Mutating a nanobody against a bacterial Fido domain protein

The surface this nanobody covered was a mostly helical patch of a bacterial Fido domain-containing protein. It mixed acidic and amide side chains with an exposed tyrosine and a short hydrophobic run of leucine, proline and methionine.

Target sequence: MTWYPDINDLKSYFLILKTRYPDLEKEHLIGDKEQELEGIIDNLQYGLPMEQLDFWLKTVRFLRDLISSHPYTEGNHRLAYISTQIFLRKNGYLLELPEEEAEKFTRLVGDKLAEGNIIRNFKLIAKWLKSKCKK

Starting nanobody: QVKLEESGGGLVQAGGSLRLSCAASGRTIDDYNMGWFRQTPGKERELVAAISDDGSITHYADSVKGRFTISRDNAKSTVYLQMNSLKPEDTAVYYCAAKDVKKPSFYWGPGTQVTVSS

Modelled complex:
């Protein structure tokens, strides 16, 4: 069975980020974005089949959706990475990137999976992500 | 922001038919891919059928192909599931779902019970 986060998990991850990163101390969830966070979680677990996604494609979409939704006033790339890292860990995969490489990766995901024809980029990033994870 | 409500569930004999409806309020469904899921106690929800925002693409679970038909009427903000040749194995709570095609927004209805007796 695949483990999936709930919205309280994501909120707790941002609280962790606030303790790590002083620049996030005053940042907060944007008021009308809570429903979008719930939607991101439901997309991760269920999705609709027009977007038939395996575990790795689901993982990359989860990461992209957090970046693009921009649910917090700042720190969304770091939230996207930590949330993805924990999702992978809870499902038996260890993702360990140096902090600077994690930032570059989330920026790449945001850039390459922006609006437009992105299906090939999705598959390439998912394959790369799988190759970076250990069991 | 989108509120979904299913109707049309109930008790039906095996071999019978039911038509489920899912009415949306708050926003039109023009920008949403729509789906029907079902769930039995102790199991995860499973996809039954899905339809794209413009209706051009449909998908069905293998277990319902040829028996169930999903359709949409965007003018009425309503999605339908025509269920024919019902089997006891189709007994479940049926949920309507809406996925925004551009945003990570995903919405569920509260569900409607379908019970197929032998």
């Amino acid at each position: 069975m695949t483990w999936y986060p709930d919205i309280n998990d994501l909120k707790s991850y941002f609280l962790i980020l606030k303790t790590r990163y002083p620049d996030l101390e005053k940042e907060h969830l944007i008021g009308d974005k809570e429903q979008e966070l719930e939607g991101i979680i439901d997309n991760l677990q269920y999705g609709l089949p027009m977007e038939q996604l395996d575990f790795w494609l689901k993982t990359v979409r989860f990461l992209r959706d957090l970046i693009s939704s921009h649910p917090y006033t700042e720190g969304n790339h770091r939230l996207a990475y930590i949330s993805t890292q924990i999702f992978l860990r809870k499902n038996g995969y260890l993702l360990e990137l140096p902090e600077e490489e994690a930032e570059k990766f989330t920026r790449l995901v945001g850039d390459k999976l922006a609006e437009g024809n992105i299906i090939r980029n999705f598959k390439l990033i998912a394959k790369w992500l799988k190759s970076k994870c250990k069991k | 922001q989108v509120k979904l409500e299913e109707s049309g569930g109930g008790l039906v004999q095996a071999g019978g038919s039911l038509r489920l409806s899912c009415a949306a309020s708050g926003r039109t469904i023009d920008d949403y891919n729509m789906g029907w899921f079902r769930q039995t106690p102790g199991k995860e929800r499973e996809l039954v059928a899905a339809i794209s925002d413009d209706g051009s693409i449909t998908h069905y679970a293998d277990s319902v192909k040829g028996r169930f038909t999903i359709s949409r009427d965007n003018a009425k903000s309503t999605v339908y599931l025509q269920m024919n040749s019902l089997k006891p194995e189709d007994t479940a709570v049926y949920y309507c779902a809406a996925k925004d095609v551009k945003k990570p927004s995903f919405y569920w209805g509260p569900g409607t019970q379908v019970t197929v007796s032998s």

All structures and outcomes here were computed, so stronger or weaker binding describes the predicted quality of an interface, with no experiment behind it. Numbering runs sequentially along each chain and follows no antibody scheme.

In the starting model, the binder's CDR3 lay along the target's helix from Gln35 to Asn43 and also reached Asp65. Framework residues Phe37, Arg45 and Trp108 surrounded the target's Tyr46, while CDR1, CDR2 and framework Leu47 covered its Pro49 and Met50. Each variant was made from the current lead, initially this starting design, and compared with it.

Variant 1. Asparagine 33 to proline in CDR1, aspartate 53 to arginine in CDR2 and lysine 103 to asparagine in CDR3 made predicted binding much weaker. No reliable bound arrangement emerged, so there were no new contacts to read. Of the original residues, only Asn33 had a steady partner, the target's Met50. Proline removes a backbone NH and restricts the chain, which may have disturbed that contact, although the other mutations could also have been responsible. The starting design remained the lead.

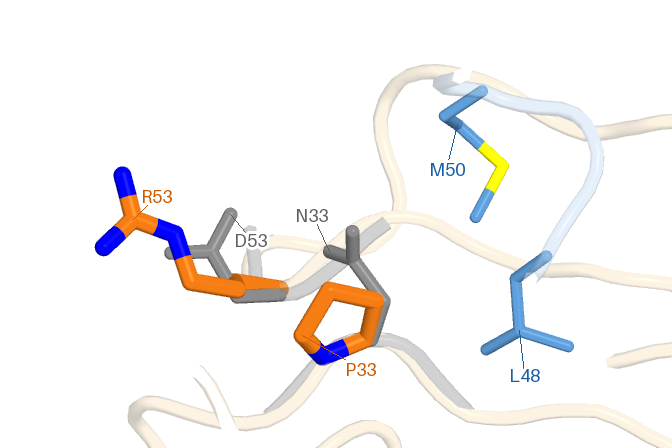
Asparagine 33 to proline and aspartate 53 to arginine, laid onto the earlier design's pose near target Leu48 and Met50, with old side chains gray, new ones orange and target residues blue. Each close-up shows one of several predicted models, with close polar atoms joined by dashes; only those that persist from model to model count as bonds in the text.

Variant 2. With serine 52 to arginine in CDR2 and tyrosine 107 to arginine in CDR3, predicted affinity was essentially unchanged. Arg52 only grazed the target's Met50, as the serine had. Tyr107 had rested against the target's Gln35, and Arg107 instead hydrogen bonded to that residue's backbone. The new bond may simply have made up for the lost ring contact. Neither mutation was kept.

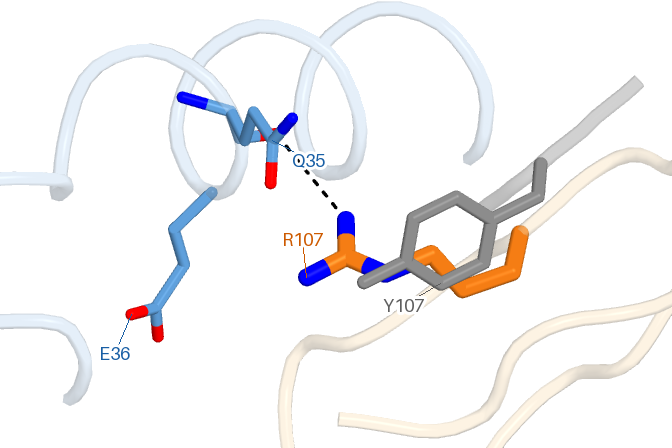
Tyrosine 107 to arginine beside target Gln35 and Glu36.

Variant 3. Aspartate 53 to tryptophan in CDR2, together with serine 105 to glycine and phenylalanine 106 to leucine in CDR3, raised predicted affinity sharply. Phe106 had lain against the target's Gly39, Asp42, Asn43 and Gly47. Leu106 kept Asp42 and Asn43, reached Tyr46 and formed a backbone-to-backbone hydrogen bond with Gly39. Gly105 brushed the target's Glu36, Gly39 and Ile40, where the serine had made no steady contact. Position 53 had no consistent partner before or after, and the binder's Lys99 lost touch with the target's Leu48.

A glycine in a helix leaves the backbone exposed, so smaller binder residues plausibly let CDR3 settle closer to the target's Gly39. No mutation could be credited alone, and all three passed into the new lead.

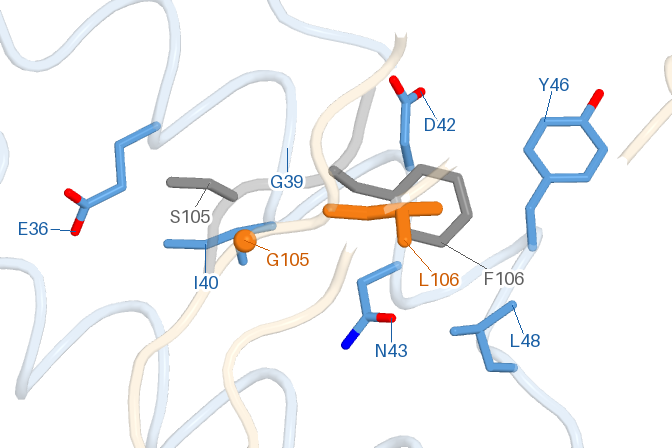
Phenylalanine 106 to leucine and serine 105 to glycine, with target residues including Gly39, Asp42, Asn43 and Tyr46.

Variant 4. After lysine 99 to threonine and glycine 105 to asparagine, both in CDR3, predicted binding was far weaker, and the nanobody could not be placed with confidence. Lys99 had leaned on the target's Asn43, which a short, branched threonine might not reach. Asparagine also added a side chain where Gly105 had skimmed the target helix. Either could have mattered, and both were dropped.

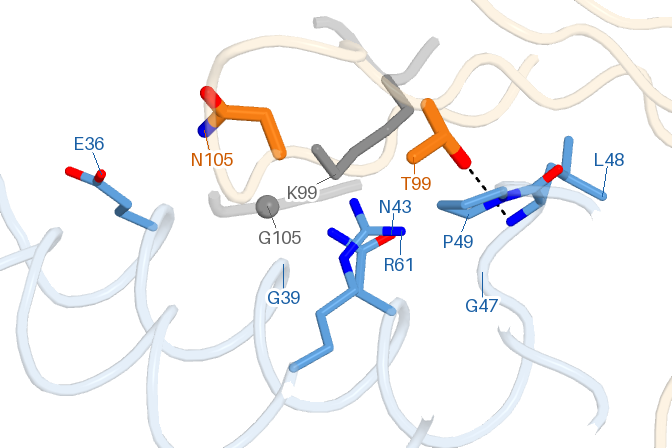
Lysine 99 to threonine and glycine 105 to asparagine near target Glu36, Gly39 and Asn43.

Variant 5. Asparagine 33 to methionine, serine 52 to phenylalanine and tyrosine 107 to histidine, one in each CDR, brought a steep fall in predicted affinity. The complex had no trustworthy geometry. Asn33 and, more faintly, Ser52 had touched the target's Met50, while Tyr107 had met its Gln35. Hydrophobic side chains might seem natural partners for a methionine, but this combination showed no benefit, and the lead stayed as it was.

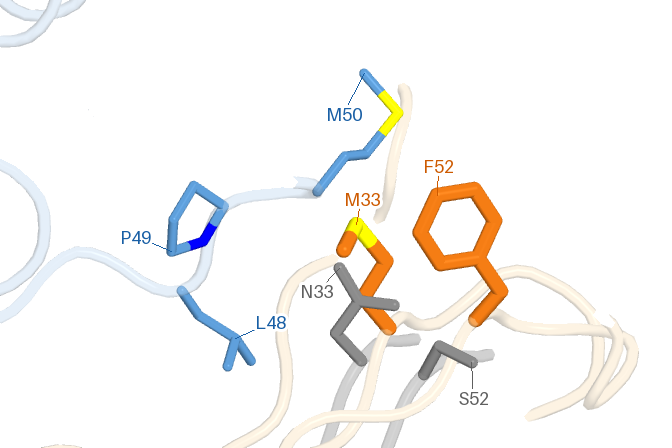
Asparagine 33 to methionine and serine 52 to phenylalanine near target Leu48, Pro49 and Met50.

Variant 6. Lysine 99 to glutamine with glycine 105 to serine, both in CDR3, gave weaker predicted binding. Gln99 hydrogen bonded to the target's Asn43, which the lysine had only rested against, and also touched Leu48. Ser105 grazed the target's Glu36, Gly39 and Ile40 just as the glycine had, while the binder's Ala50 lost contact with the target's Pro49. These contacts did not readily explain the decline. One possibility was that the loop needed a backbone shape that came more easily to glycine. The variant was set aside.

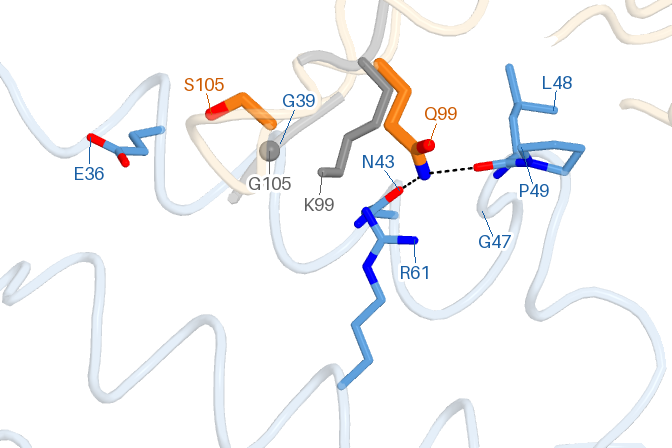
Lysine 99 to glutamine and glycine 105 to serine near target Gly39, Asn43 and Leu48.

Variant 7. Serine 52 to threonine in CDR2 and leucine 106 to proline in CDR3 lowered predicted affinity greatly, leaving no dependable binding mode. Leu106 had supplied the backbone hydrogen bond to the target's Gly39 as well as contacts with Asp42, Asn43 and Tyr46. Proline cannot donate a backbone hydrogen bond and has less reach than leucine, making it the likelier cause. Thr52, replacing a serine at the edge of the target's Met50, was not cleared, however. Neither was retained.

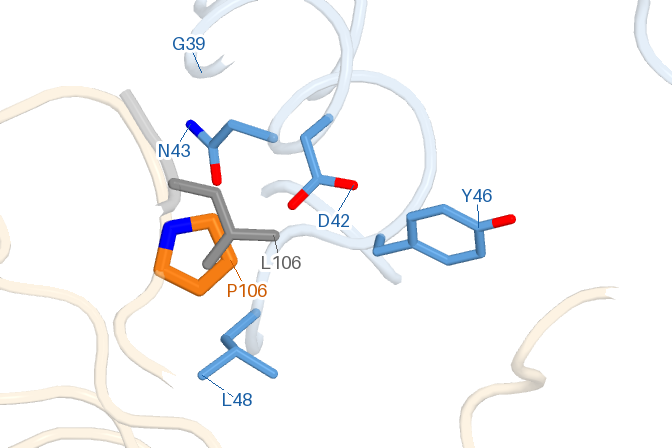
Leucine 106 to proline with target Gly39, Asp42, Asn43, Tyr46 and Leu48.

Variant 8. When serine 52 to isoleucine in CDR2 was paired with tyrosine 107 to histidine in CDR3, predicted binding became much weaker. Again the bound position was uncertain. Histidine's smaller, more polar ring may have replaced tyrosine poorly against the target's Gln35. Bulk alone was a weak explanation at position 52, since arginine had been accommodated there in variant 2, though branching might have mattered. The lead was unchanged.

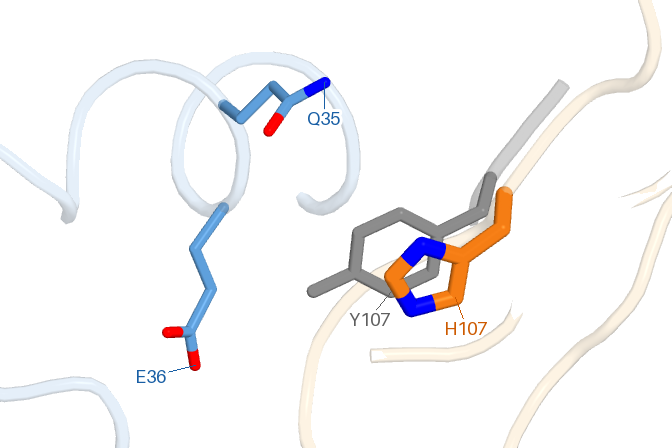
Tyrosine 107 to histidine beside target Gln35 and Glu36.

Variant 9. Lysine 99 to glutamine and aspartate 100 to glycine, both in CDR3, gave stronger predicted binding. Gln99 again turned the lysine's simple contact with the target's Asn43 into a hydrogen bond and reached Leu48. Position 100 had no steady partner with either residue. Elsewhere, the binder's Ala50 shifted from target Pro49 to Leu48, Pro104 picked up target Glu36, and Tyr107 traded target Gln35 for Gly39.

Glutamine's amide is a good match for an asparagine, and Gly100 may have relaxed the loop or removed an unhelpful charge near an acidic surface. The contrast with variant 6 suggested that Ser105 had been a liability there, that Gly100 helped here, or both. This variant became the lead.

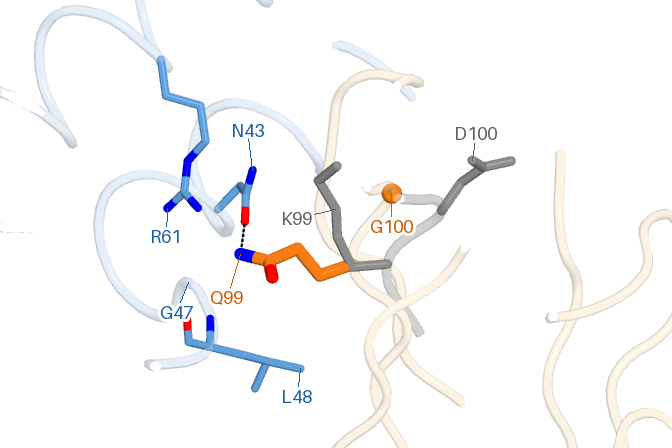
Lysine 99 to glutamine and aspartate 100 to glycine near target Asn43, Gly47, Leu48 and Arg61.

Variant 10. With isoleucine 57 to valine in CDR2 and glycine 105 to leucine in CDR3, predicted affinity fell a long way. Val57 sat more firmly against the target's Met50 than the isoleucine had. Leu105 leaned on the target's Glu36, in place of glycine's light contacts with Gly39, Ile40, Asn43 and Asp65. The binder gained a salt bridge from Lys103 to target Glu36 and a backbone hydrogen bond from Pro104 to target Asn43.

However, Leu106 lost its backbone bond to target Gly39, Tyr107 left that same glycine, and Pro104 left target Glu36. The leucine at 105 had probably pushed the loop out of its close fit, at a cost the new polar contacts did not cover. Both mutations were discarded.

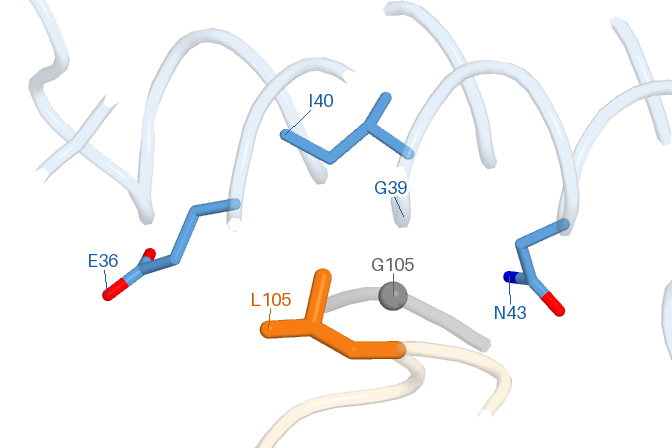
Glycine 105 to leucine with target Glu36, Gly39, Ile40 and Asn43.

Variant 11. Serine 52 to asparagine in CDR2, plus glycine 105 to leucine and tyrosine 107 to asparagine in CDR3, left predicted binding far weaker. No convincing complex was obtained. In the lead, Ser52 had touched the target's Met50 and Tyr107 had covered its Glu36 and Gly39. Shortening residue 107 while enlarging residue 105 could have spoiled the fit on both sides of Leu106, but the effects could not be separated. Nothing was carried forward.

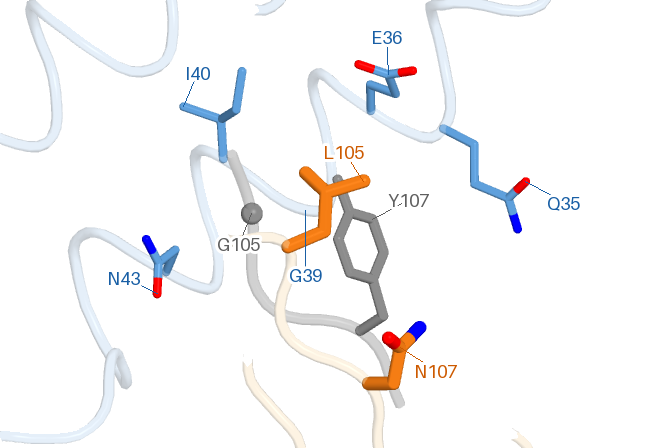
Glycine 105 to leucine and tyrosine 107 to asparagine near target Gln35, Glu36 and Gly39.

Variant 12. Alanine 50 to methionine in CDR2 and tyrosine 107 to histidine in CDR3 lowered predicted affinity. The new methionine kept alanine's contact with the target's Leu48 and added Pro49, but the binder's Asn33 lost the target's Met50. His107 had no steady partner, whereas tyrosine had covered target Glu36 and Gly39. Gly105 gained a backbone hydrogen bond to target Asp65, yet the losses apparently outweighed the gains, and the lead was retained.

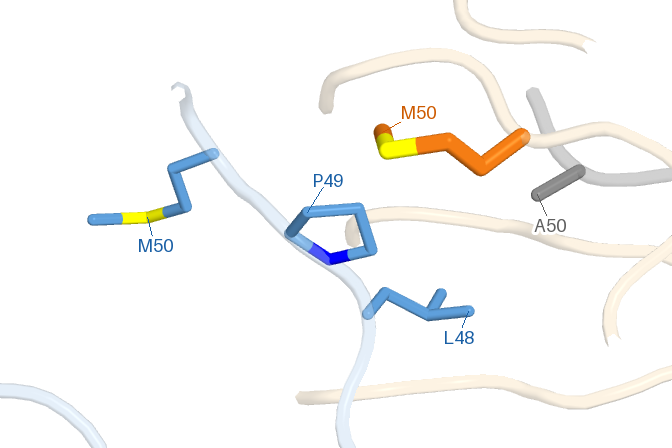
Binder alanine 50 to methionine with target Leu48, Pro49 and Met50.

Variant 13. Glutamine 99 to histidine, valine 101 to tyrosine and glycine 105 to histidine, all in CDR3, weakened predicted binding severely. The nanobody's placement was too uncertain to interpret. The mutations replaced the amide bonded to the target's Asn43 and put a ring where glycine had lain close to the helix, while Val101 had had no regular contact. Crowding at 105 would have been consistent with the earlier variants, though it was not isolated. None was kept.

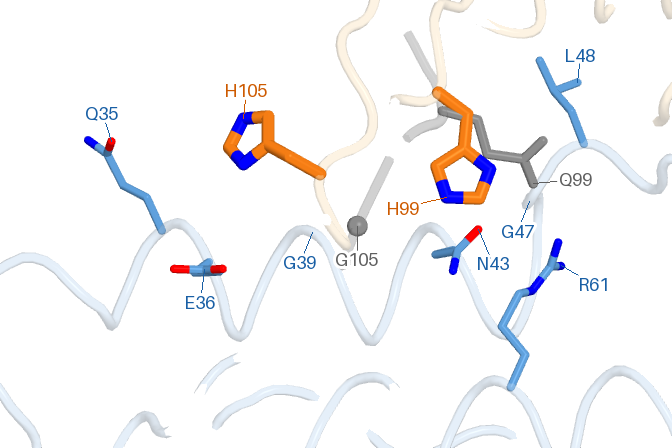
Glutamine 99 to histidine and glycine 105 to histidine near target Gly39, Asn43 and Leu48.

Variant 14. Following valine 101 to threonine and lysine 103 to histidine, both in CDR3, predicted affinity rose. Neither position touched the target consistently, before or after. The differences appeared at their neighbours: Gln99 now also lay against the target's Glu51 and hydrogen bonded to it, and Leu106 exchanged target Asp42 for Leu48. The effect was presumably indirect, through the shape of the loop. Both mutations entered the lead.

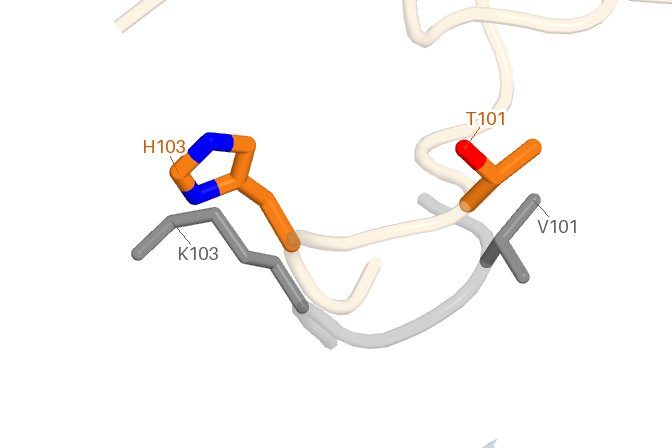
Valine 101 to threonine and lysine 103 to histidine, with no target residue close enough to be drawn.

Variant 15. Alanine 50 to tryptophan in CDR2 with tyrosine 107 to lysine in CDR3 produced much weaker predicted binding. Trp50 extended alanine's contact with target Leu48 to Pro49 and Glu51, hydrogen bonding to the latter. The binder's Pro104 also gained target Ser69, and Leu106 and Trp108 gained side contact with target Asp42. But Lys107 only brushed target Gln35, where tyrosine had by then spanned Gln35, Glu36 and Gly39. The binder also lost the contacts of Gln1 with target Gln35, Asn33 with target Met50 and Leu47 with target Pro49. As in variant 12, a larger residue at 50 may have displaced its neighbours, although position 107 changed both times. The variant was not adopted.

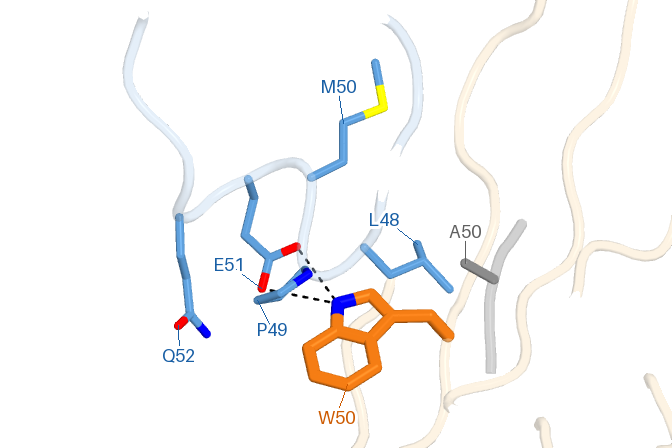
Alanine 50 to tryptophan with target Leu48, Pro49, Met50 and Glu51.

The best design overall was variant 14, with a confidently modelled interface and far stronger predicted binding than the start. It carried Trp53, Gln99, Gly100, Thr101, His103, Gly105 and Leu106.

Final nanobody: QVKLEESGGGLVQAGGSLRLSCAASGRTIDDYNMGWFRQTPGKERELVAAISWDGSITHYADSVKGRFTISRDNAKSTVYLQMNSLKPEDTAVYYCAAQGTKHPGLYWGPGTQVTVSS

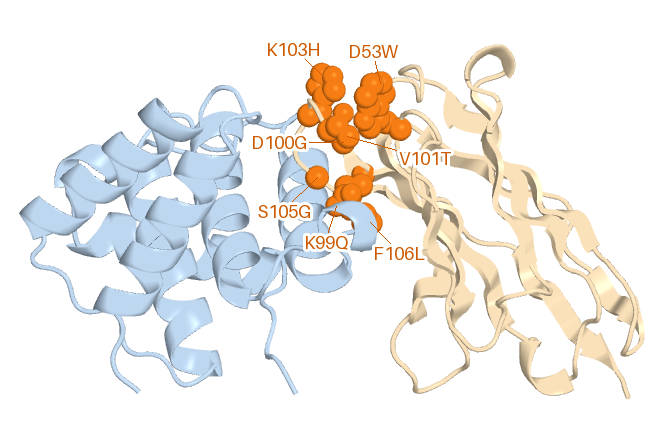
The whole final complex, with the target pale blue, the binder pale orange and side chains that differ from the start shown as orange spheres.

For this target, the predictions favored a CDR3 lying close along the helix around Gly39. That meant glycine at binder position 105 and leucine at 106, with its backbone bonded to target Gly39 and its side chain against Asn43, Tyr46 and Leu48. Pro104 covered target Glu36, Ile40 and Asp65, and a glutamine at 99 offered hydrogen bonds to target Asn43 and Glu51. Position 107 suited tyrosine's broad ring, with arginine the only replacement seen without a predicted loss.

The remaining interface rested on residues kept from the start. The binder's Phe37, Arg45 and Trp108 enclosed target Tyr46, with Trp108 also bonding to target Asp42. Its Leu47 and His59 met target Pro49, Asn33 and Ile57 met target Met50, and a small Ala50 sat against target Leu48.

The predictions argued against any side chain at 105, proline at 106, histidine, asparagine or lysine at 107 and bulk at 50, and they showed no gain from changing 33 or 52. Since every variant combined mutations, those cautions were inferences, but they pointed to preserving the close fit of the loop ahead of adding contacts.